The binder covered a mostly helical surface of a bacterial nucleotidyltransferase family protein, where arginines lay among exposed leucine and valine side chains.

Target sequence: MKHPELKTQLQQLCALLQPFQFGIGGSCLLWQLGLEAAPNDIDIVCAEADFAAICAVLNANFSLQPVAPHPLYMSAHFCRFSRSGWPDIELMAGIAVAQQQQQQQWTFVPQRCHWQDGICWMPPADWLQLYQLFNRPERVAQLRRYLVQLRLNSLS

Starting sequence of the 83-residue minibinder: NNFTPEELFRINEQATTVIVEILEDVSDEVDGAKVRKTLMKGFGAAGESEEKRKAVIEAVLEEYNIDLEFADLLILVFKQLEQ

A model of the two together, with the target as the first chain:
């Protein structure tokens, strides 16, 4: 495990962000589902209205990192933070990707997030859509298998 | 034939329910009632043939512009129910 304190770190992070509309996704969500052994970073999606306030809270606790422009990733708001002993923290809102001369947007719905053990999780179905948008076919395949297996288990 | 007609109907009904739930999870455009009717008709005609069942699933995926490779996962519902 690359970060053996990850669950505690996620709990601490979510406690800091409790007043805002956000959720934890990405490889941390896959780790929670048993689909990823060693997440590389902490991905946070938030409402656009809360982005500046969340960024300020994170900057008070973590070091803001420079971010290079991505040729296909056109989200309205993105910040990255680091701290020794932590995975890098990525904050995003207004998610969009450039695709075939068009901008494809995805809308965050905070009401679909769910709290478990002090961590606010985005649903797997949202990240299936996001990984399709980001053209991550291996992650899409992992989540599709998870969703099928979850429904099959409910038949027992 | 490994199943009676009554057993196949129950298997088809359970498979349809699971597949509709999954499709509703991954696409806001899916009309669950319409998809249920289409799947029940197609699965009824398919008997126990995996190839024909997969073709029924693929036709639904194509209608909603969902990647046809997803049928490879959805067909596993039958393998689970038939054990």
């Amino acid at each position: 495990m690359k970060h053996p304190e990850l669950k505690t770190q996620l709990q601490q992070l979510c406690a800091l962000l409790q007043p805002f509309q956000f959720g934890i996704g990405g490889s941390c969500l896959l780790w929670q589902l048993g689909l990823e052994a060693a997440p590389n970073d902490i991905d946070i999606v938030c409402a656009e209205a809360d982005f500046a306030a969340i960024c300020a809270v994170l900057n008070a606790n973590f070091s803001l990192q420079p971010v290079a422009p991505h040729p296909l990733y056109m989200s309205a708001h993105f910040c990255r933070f680091s701290r020794s002993g932590w995975p890098d923290i990525e904050l995003m809102a207004g998610i969009a990707v450039a695709q075939q001369q068009q901008q494809q947007q995805w809308t965050f719905v905070p009401q679909r997030c769910h709290w478990q053990d002090g961590i606010c999780w985005m649903p797997p179905a949202d990240w299936l859509q996001l990984y399709q948008l980001f053209n991550r076919p291996e992650r899409v395949a992992q989540l599709r298998r998870y969703l099928v297996q979850l429904r099959l288990n409910s038949l027992s | 034939n490994n199943f009676t007609p009554e057993e196949l109907f129950r298997i088809n009904e359970q498979a349809t329910t699971v597949i509709v739930e999954i499709l509703e999870d991954v696409s806001d455009e899916v009309d669950g009632a319409k998809v249920r009717k289409t799947l029940m008709k197609g699965f009824g005609a398919a008997g126990e043939s995996e190839e024909k069942r997969k073709a029924v699933i693929e036709a639904v995926l194509e209608e909603y512009n969902i990647d046809l490779e997803f049928a490879d996962l959805l067909i596993l519902v039958f393998k689970q129910l038939e054990q």

All structures and binding outcomes here were computed, and none was checked by experiment. Each step made one substitution in the binder and was compared with the parent sequence, the best design up to that point.

Step 1, F70Q, reduced predicted binding. In the parent sequence, F70 on helix 4 lay against target R144, whereas the variant could not be placed reliably on the target. An aromatic ring offers an arginine a broad, flat face, which glutamine probably could not replace.

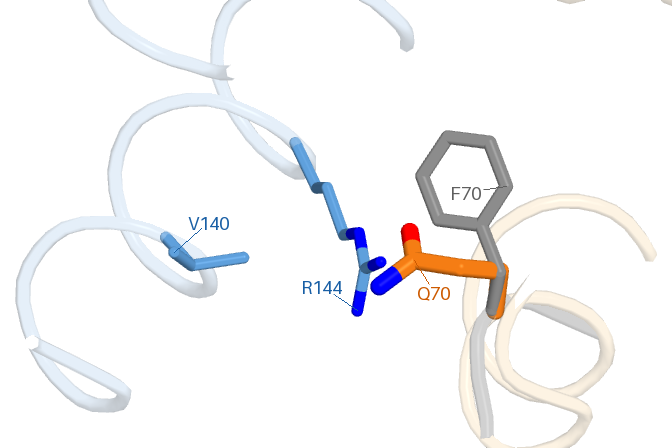
F70Q overlaid on the parent pose near target V140 and R144, with the old side chain in gray, the new one in orange and target residues in blue. Dashes in these pictures mark polar contacts in a single prediction; the description keeps to bonds found in a majority of the models.

In step 2, the D67S variant was predicted to bind more weakly. D67, in a binder loop, had formed a salt bridge with target R144, and with serine the binding mode became uncertain. Serine is both shorter and uncharged, so this step could not separate reach from charge.

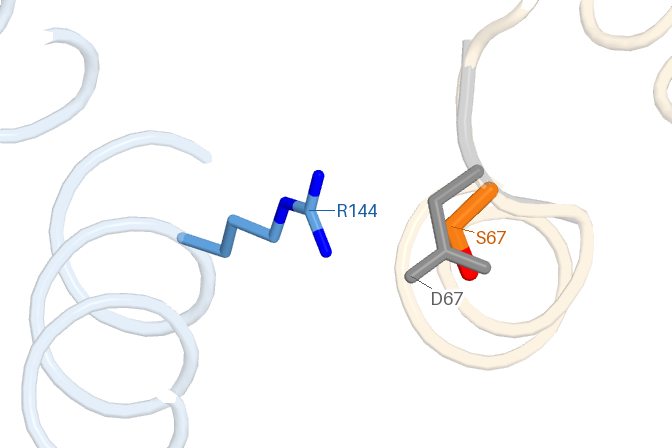
D67S beside target R144.

Step 3 introduced L74P, and predicted binding was greatly reduced. L74 had only grazed target V148, yet no dependable complex emerged for the variant. Proline lacks the backbone amide hydrogen that a helix relies on, so distortion of helix 4 was a likelier cause than the loss of so light a contact.

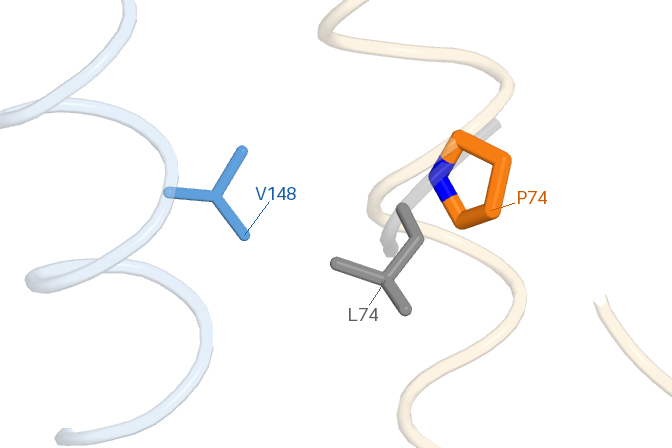
L74P overlaid on the parent pose, with target V148.

With D67Q in step 4, predicted binding was essentially unchanged, and the parent sequence was kept. The loop's salt bridge to target R144 became a hydrogen bond to the same residue. Read alongside D67S, this suggested that reaching the arginine with a polar group mattered more than carrying a negative charge.

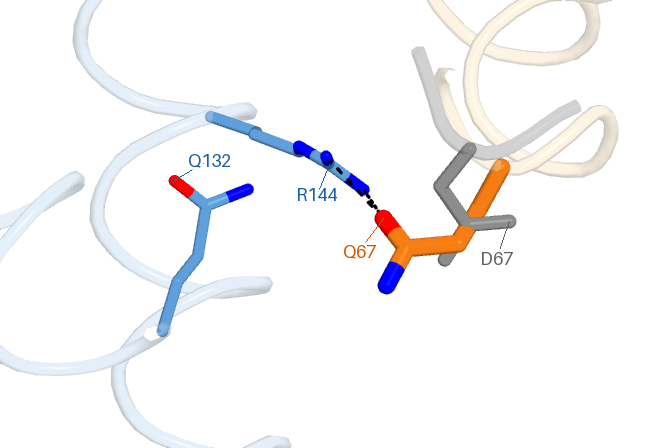
D67Q with target Q132 and R144.

E21F, in step 5, was predicted to be very harmful. E21 on helix 1 had rested against target R151 and formed a salt bridge with it, while the variant had no well-defined position on the target. Either the missing charge or the bulk of the ring could have been responsible.

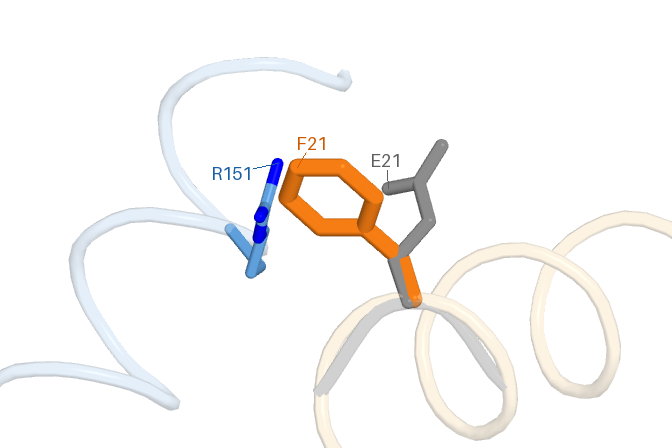
E21F overlaid on the parent pose beside target R151.

Step 6 tested L73Q, which reduced predicted binding. L73 on helix 4 had packed against target R144 and R145, and the variant's placement was too uncertain to read contacts from. Arginine has a hydrocarbon stem beneath its charged tip, and a nonpolar side chain may have covered those stems better than an amide.

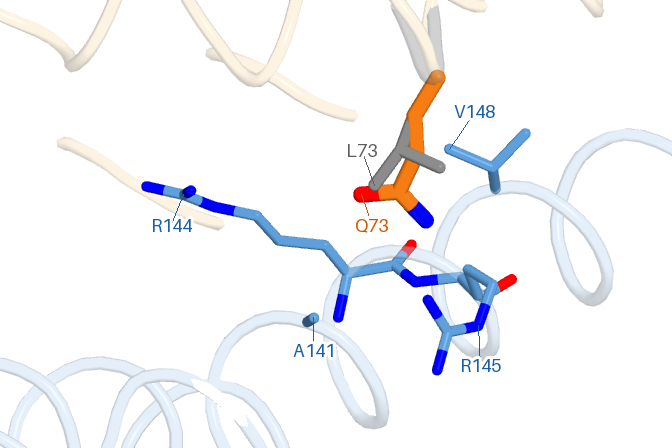
L73Q overlaid on the parent pose among target A141, R144, R145 and V148.

The F70E variant of step 7 was predicted to bind more weakly. It gave up the ring that had lain on target R144 and yielded no trustworthy bound arrangement. Although glutamate can pair with arginine, opposite charge was apparently no substitute for packing at this helix 4 position.

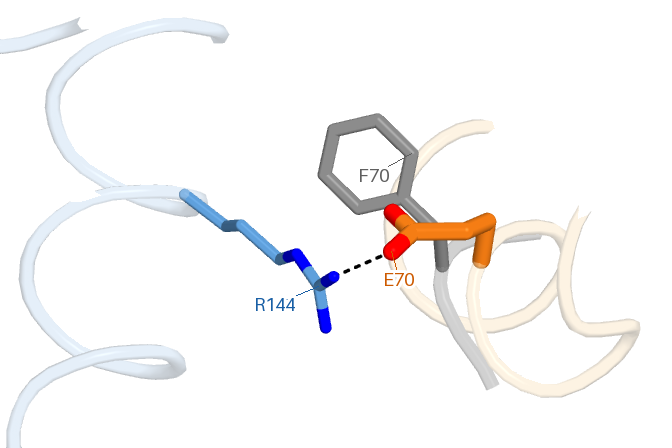
F70E next to target R144.

In step 8, V26Y was predicted to be harmful. V26 on helix 1 had made a hydrophobic contact with target L128, and how the tyrosine variant would sit remained unresolved. The much larger side chain may not have fitted the space that valine occupied.

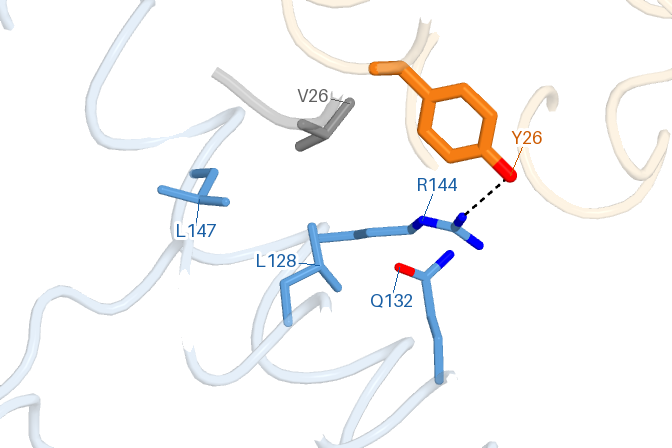
V26Y with target L128, Q132, R144 and L147.

V18Y reduced predicted binding in step 9. V18 on helix 1 had touched L155 in a target loop, but the variant could not be positioned with confidence. A bulky ring with a polar tip was plausibly a poor match for this small aliphatic contact.

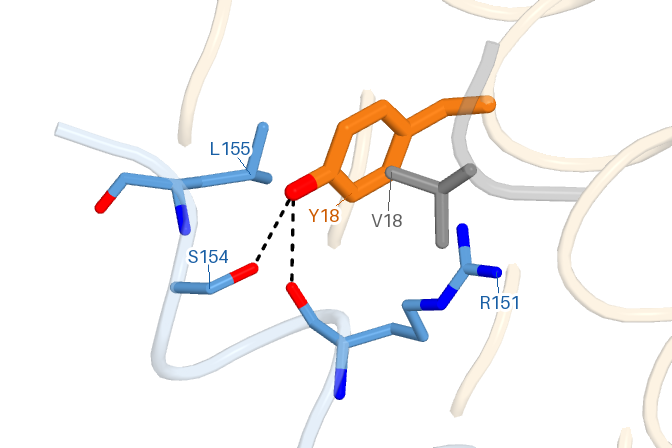
V18Y near target R151, S154 and L155.

Step 10 made E21A, and the variant was predicted to bind more tightly, becoming the parent sequence. A21 still packed against target R151, although the salt bridge was gone. That ion pair therefore appeared dispensable, which pointed to bulk as the problem with E21F. A small residue may have let helix 1 settle against the arginine, which already had a charged partner in binder D25.

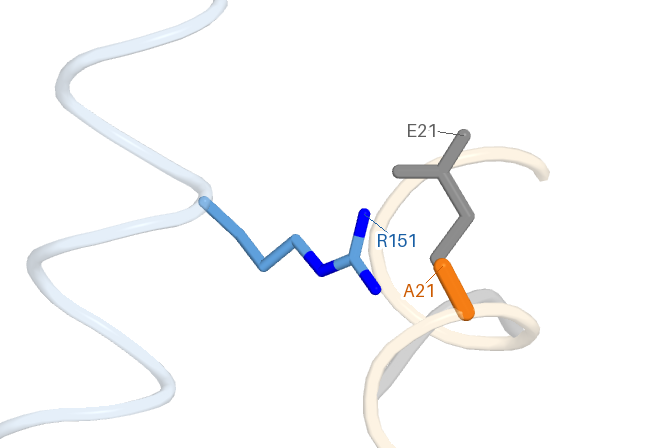
E21A beside target R151.

In step 11, L81A on the E21A background sharply reduced predicted binding. L81 on helix 4 had reached target L155, and shortening it left no reliable model of the complex. A methyl group probably supplied too little hydrophobic surface at this end of the interface.

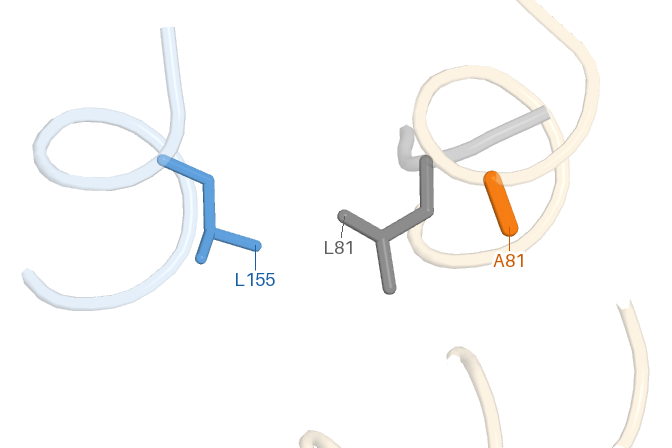
L81A with target L155.

Q80M, the substitution in step 12, was predicted to be very harmful. Q80 on helix 4 had lain against target L152, while the variant's docking was uncertain. Methionine would ordinarily suit a leucine neighbour, so that contact did not explain the result, though a need for the polar amide was one possibility.

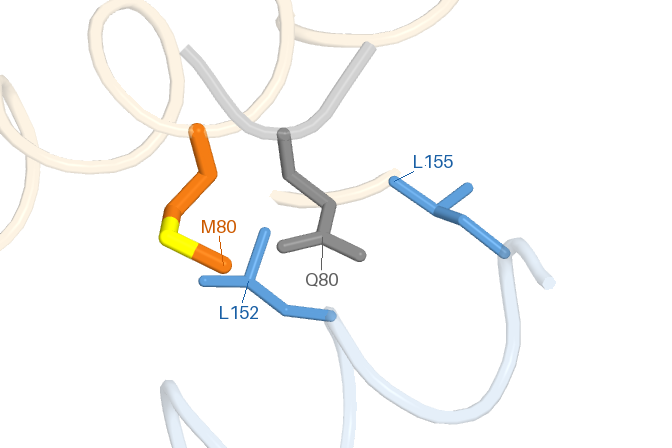
Q80M near target L152 and L155.

Step 13 applied D67S to the parent sequence carrying E21A, and predicted binding was strongly reduced. The loop residue that had paired with target R144 was lost, and no clear binding mode remained. The change on helix 1 had evidently not made this interaction expendable.

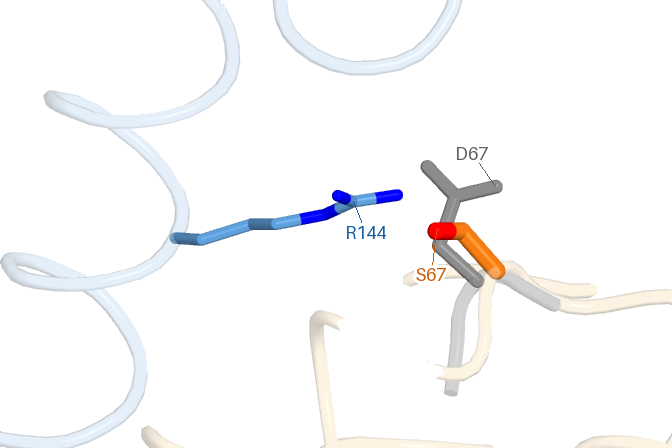
D67S in the E21A background, with target R144.

With F70D in step 14, the design was predicted to bind much more weakly. In this parent sequence F70 contacted target V148 as well as R144, and the aspartate variant found no convincing placement. Glutamine, glutamate and aspartate had now all fallen short here, consistent with a need for a large nonpolar side chain.

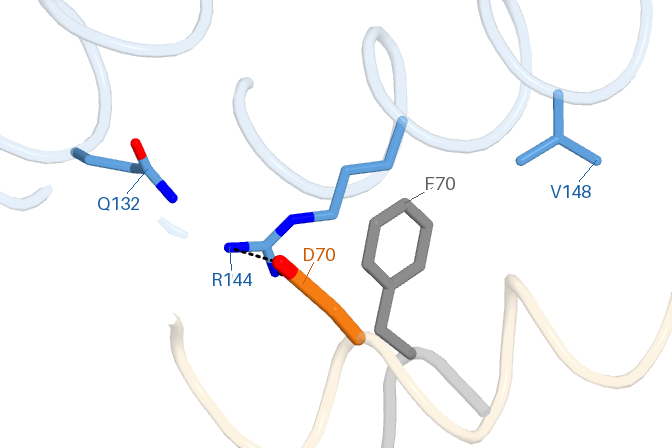
F70D among target Q132, R144 and V148.

Step 15, I22V, greatly improved predicted binding, and E21A/I22V became the parent sequence. Valine, one carbon smaller, kept the contacts from helix 1 to target V148 and R151. Elsewhere, binder Q14 and T17 gained contact with target L155, and binder V18 with target R151. On helix 4, F70 parted from target V148, V77 from target L152 and L81 from target L155. Trimming the side chain seemed to have let the binder shift so that helix 1 lay closer along the target.

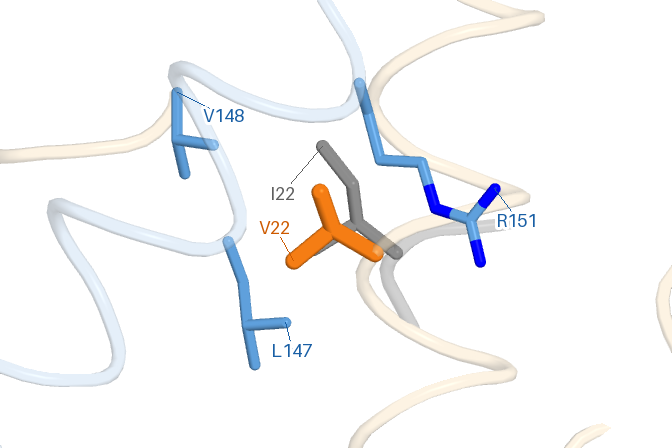
I22V with target L147, V148 and R151.

In step 16, V18I was predicted to be harmful. Isoleucine touched target R151, L152 and L155, just as valine had, but binder T17 lost contact with target L155 and binder L81 with target L152. The extra carbon may have propped the surfaces apart. Together with V18Y, this suggested little room for anything larger than valine.

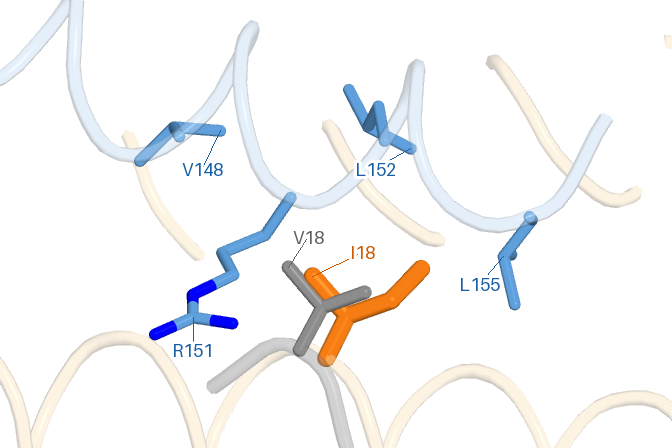
V18I among target V148, R151, L152 and L155.

The L73F variant of step 17 was predicted to bind more tightly, making E21A/I22V/L73F the parent sequence. The ring stayed against target R144 and R145 and exchanged leucine's contact with target V148 for one with target A141. New packing appeared between binder V22 and target L147, binder D67 and target R144, and binder F70 and target L128, while binder D25 no longer touched target L147. The gain may have come from reaching further along the target helix, from these neighbouring adjustments, or from both.

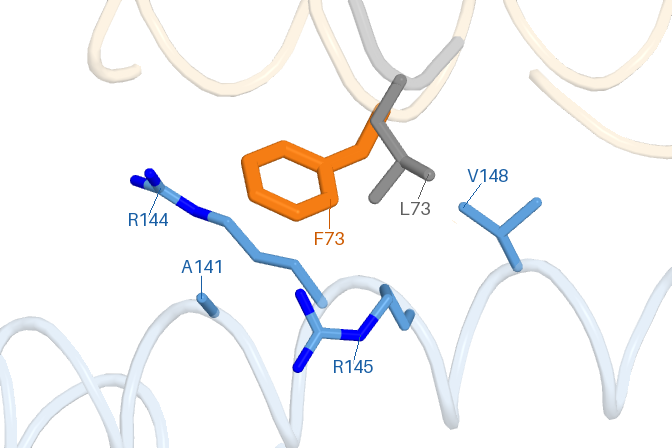
L73F with target A141, R144, R145 and V148.

F73I left predicted binding about the same in step 18 and was not carried forward. Isoleucine retained the contacts with target A141, R144 and R145, so an aromatic ring did not seem essential. Binder D28 lost a salt bridge to target R112, and the packing of binder D67 on target R144 and binder F70 on target L128 also disappeared, all without evident cost.

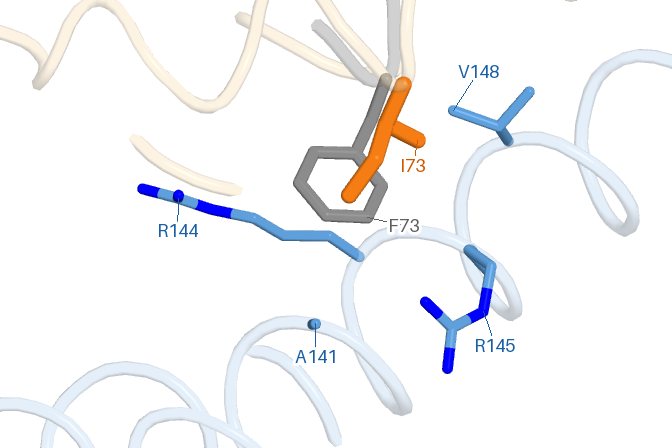
F73I beside target A141, R144, R145 and V148.

In step 19, F73Y was predicted to be harmless but offered no clear gain, so the parent sequence stayed. Tyrosine covered target A141, R144 and R145 as phenylalanine had, and only the packing of binder D67 against target R144 was lost. Phenylalanine, isoleucine and tyrosine all reached target A141, which leucine had not, and this may explain their similar outcomes.

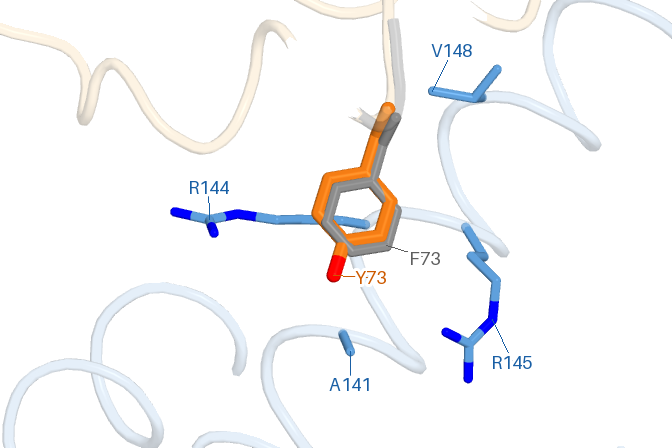
F73Y among target A141, R144, R145 and V148.

The best design overall was E21A/I22V/L73F. It was predicted to bind far more tightly than the starting design, and its interface was modelled with confidence.

Final sequence: NNFTPEELFRINEQATTVIVAVLEDVSDEVDGAKVRKTLMKGFGAAGESEEKRKAVIEAVLEEYNIDLEFADFLILVFKQLEQ

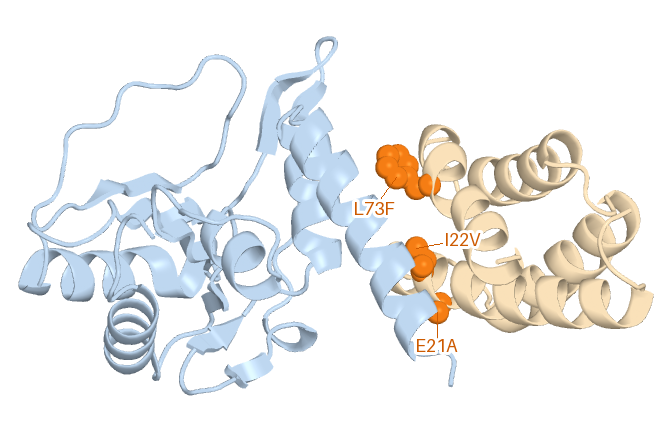
The whole final complex, with the target in pale blue, the binder in pale orange and the side chains of E21A/I22V/L73F as orange spheres.

On this target, the predictions favored compact side chains along binder helix 1. These were valine at 18 against target R151, L152 and L155, alanine at 21 against target R151, and valine at 22 against target L147, V148 and R151. Valine was also preferred to tyrosine at 26, which made a backbone hydrogen bond to target Q129 in the final model.

On helix 4, the predictions favored larger, mostly nonpolar side chains: phenylalanine at 70 over target L128 and R144, phenylalanine, tyrosine or isoleucine at 73 over target A141, R144 and R145, and leucine at 81 against target L152. Glutamine was preferred at 80, perhaps because of the hydrogen bond to target Q149 seen in the final model. In the binder loop, position 67 called for a polar group able to reach target R144, either aspartate or glutamine. Binder D25 and D28 formed salt bridges with target R151 and R112, respectively, but were never varied.

The changes predicted to weaken binding were extra bulk at binder positions 18, 21 and 26, glutamine at 70 or 73, acids at 70, serine at 67, methionine at 80, alanine at 81 and proline at 74 within helix 4. Despite the arginines on this surface, the predictions at binder positions 21 and 70 favored a well-fitting nonpolar side chain over an opposite charge.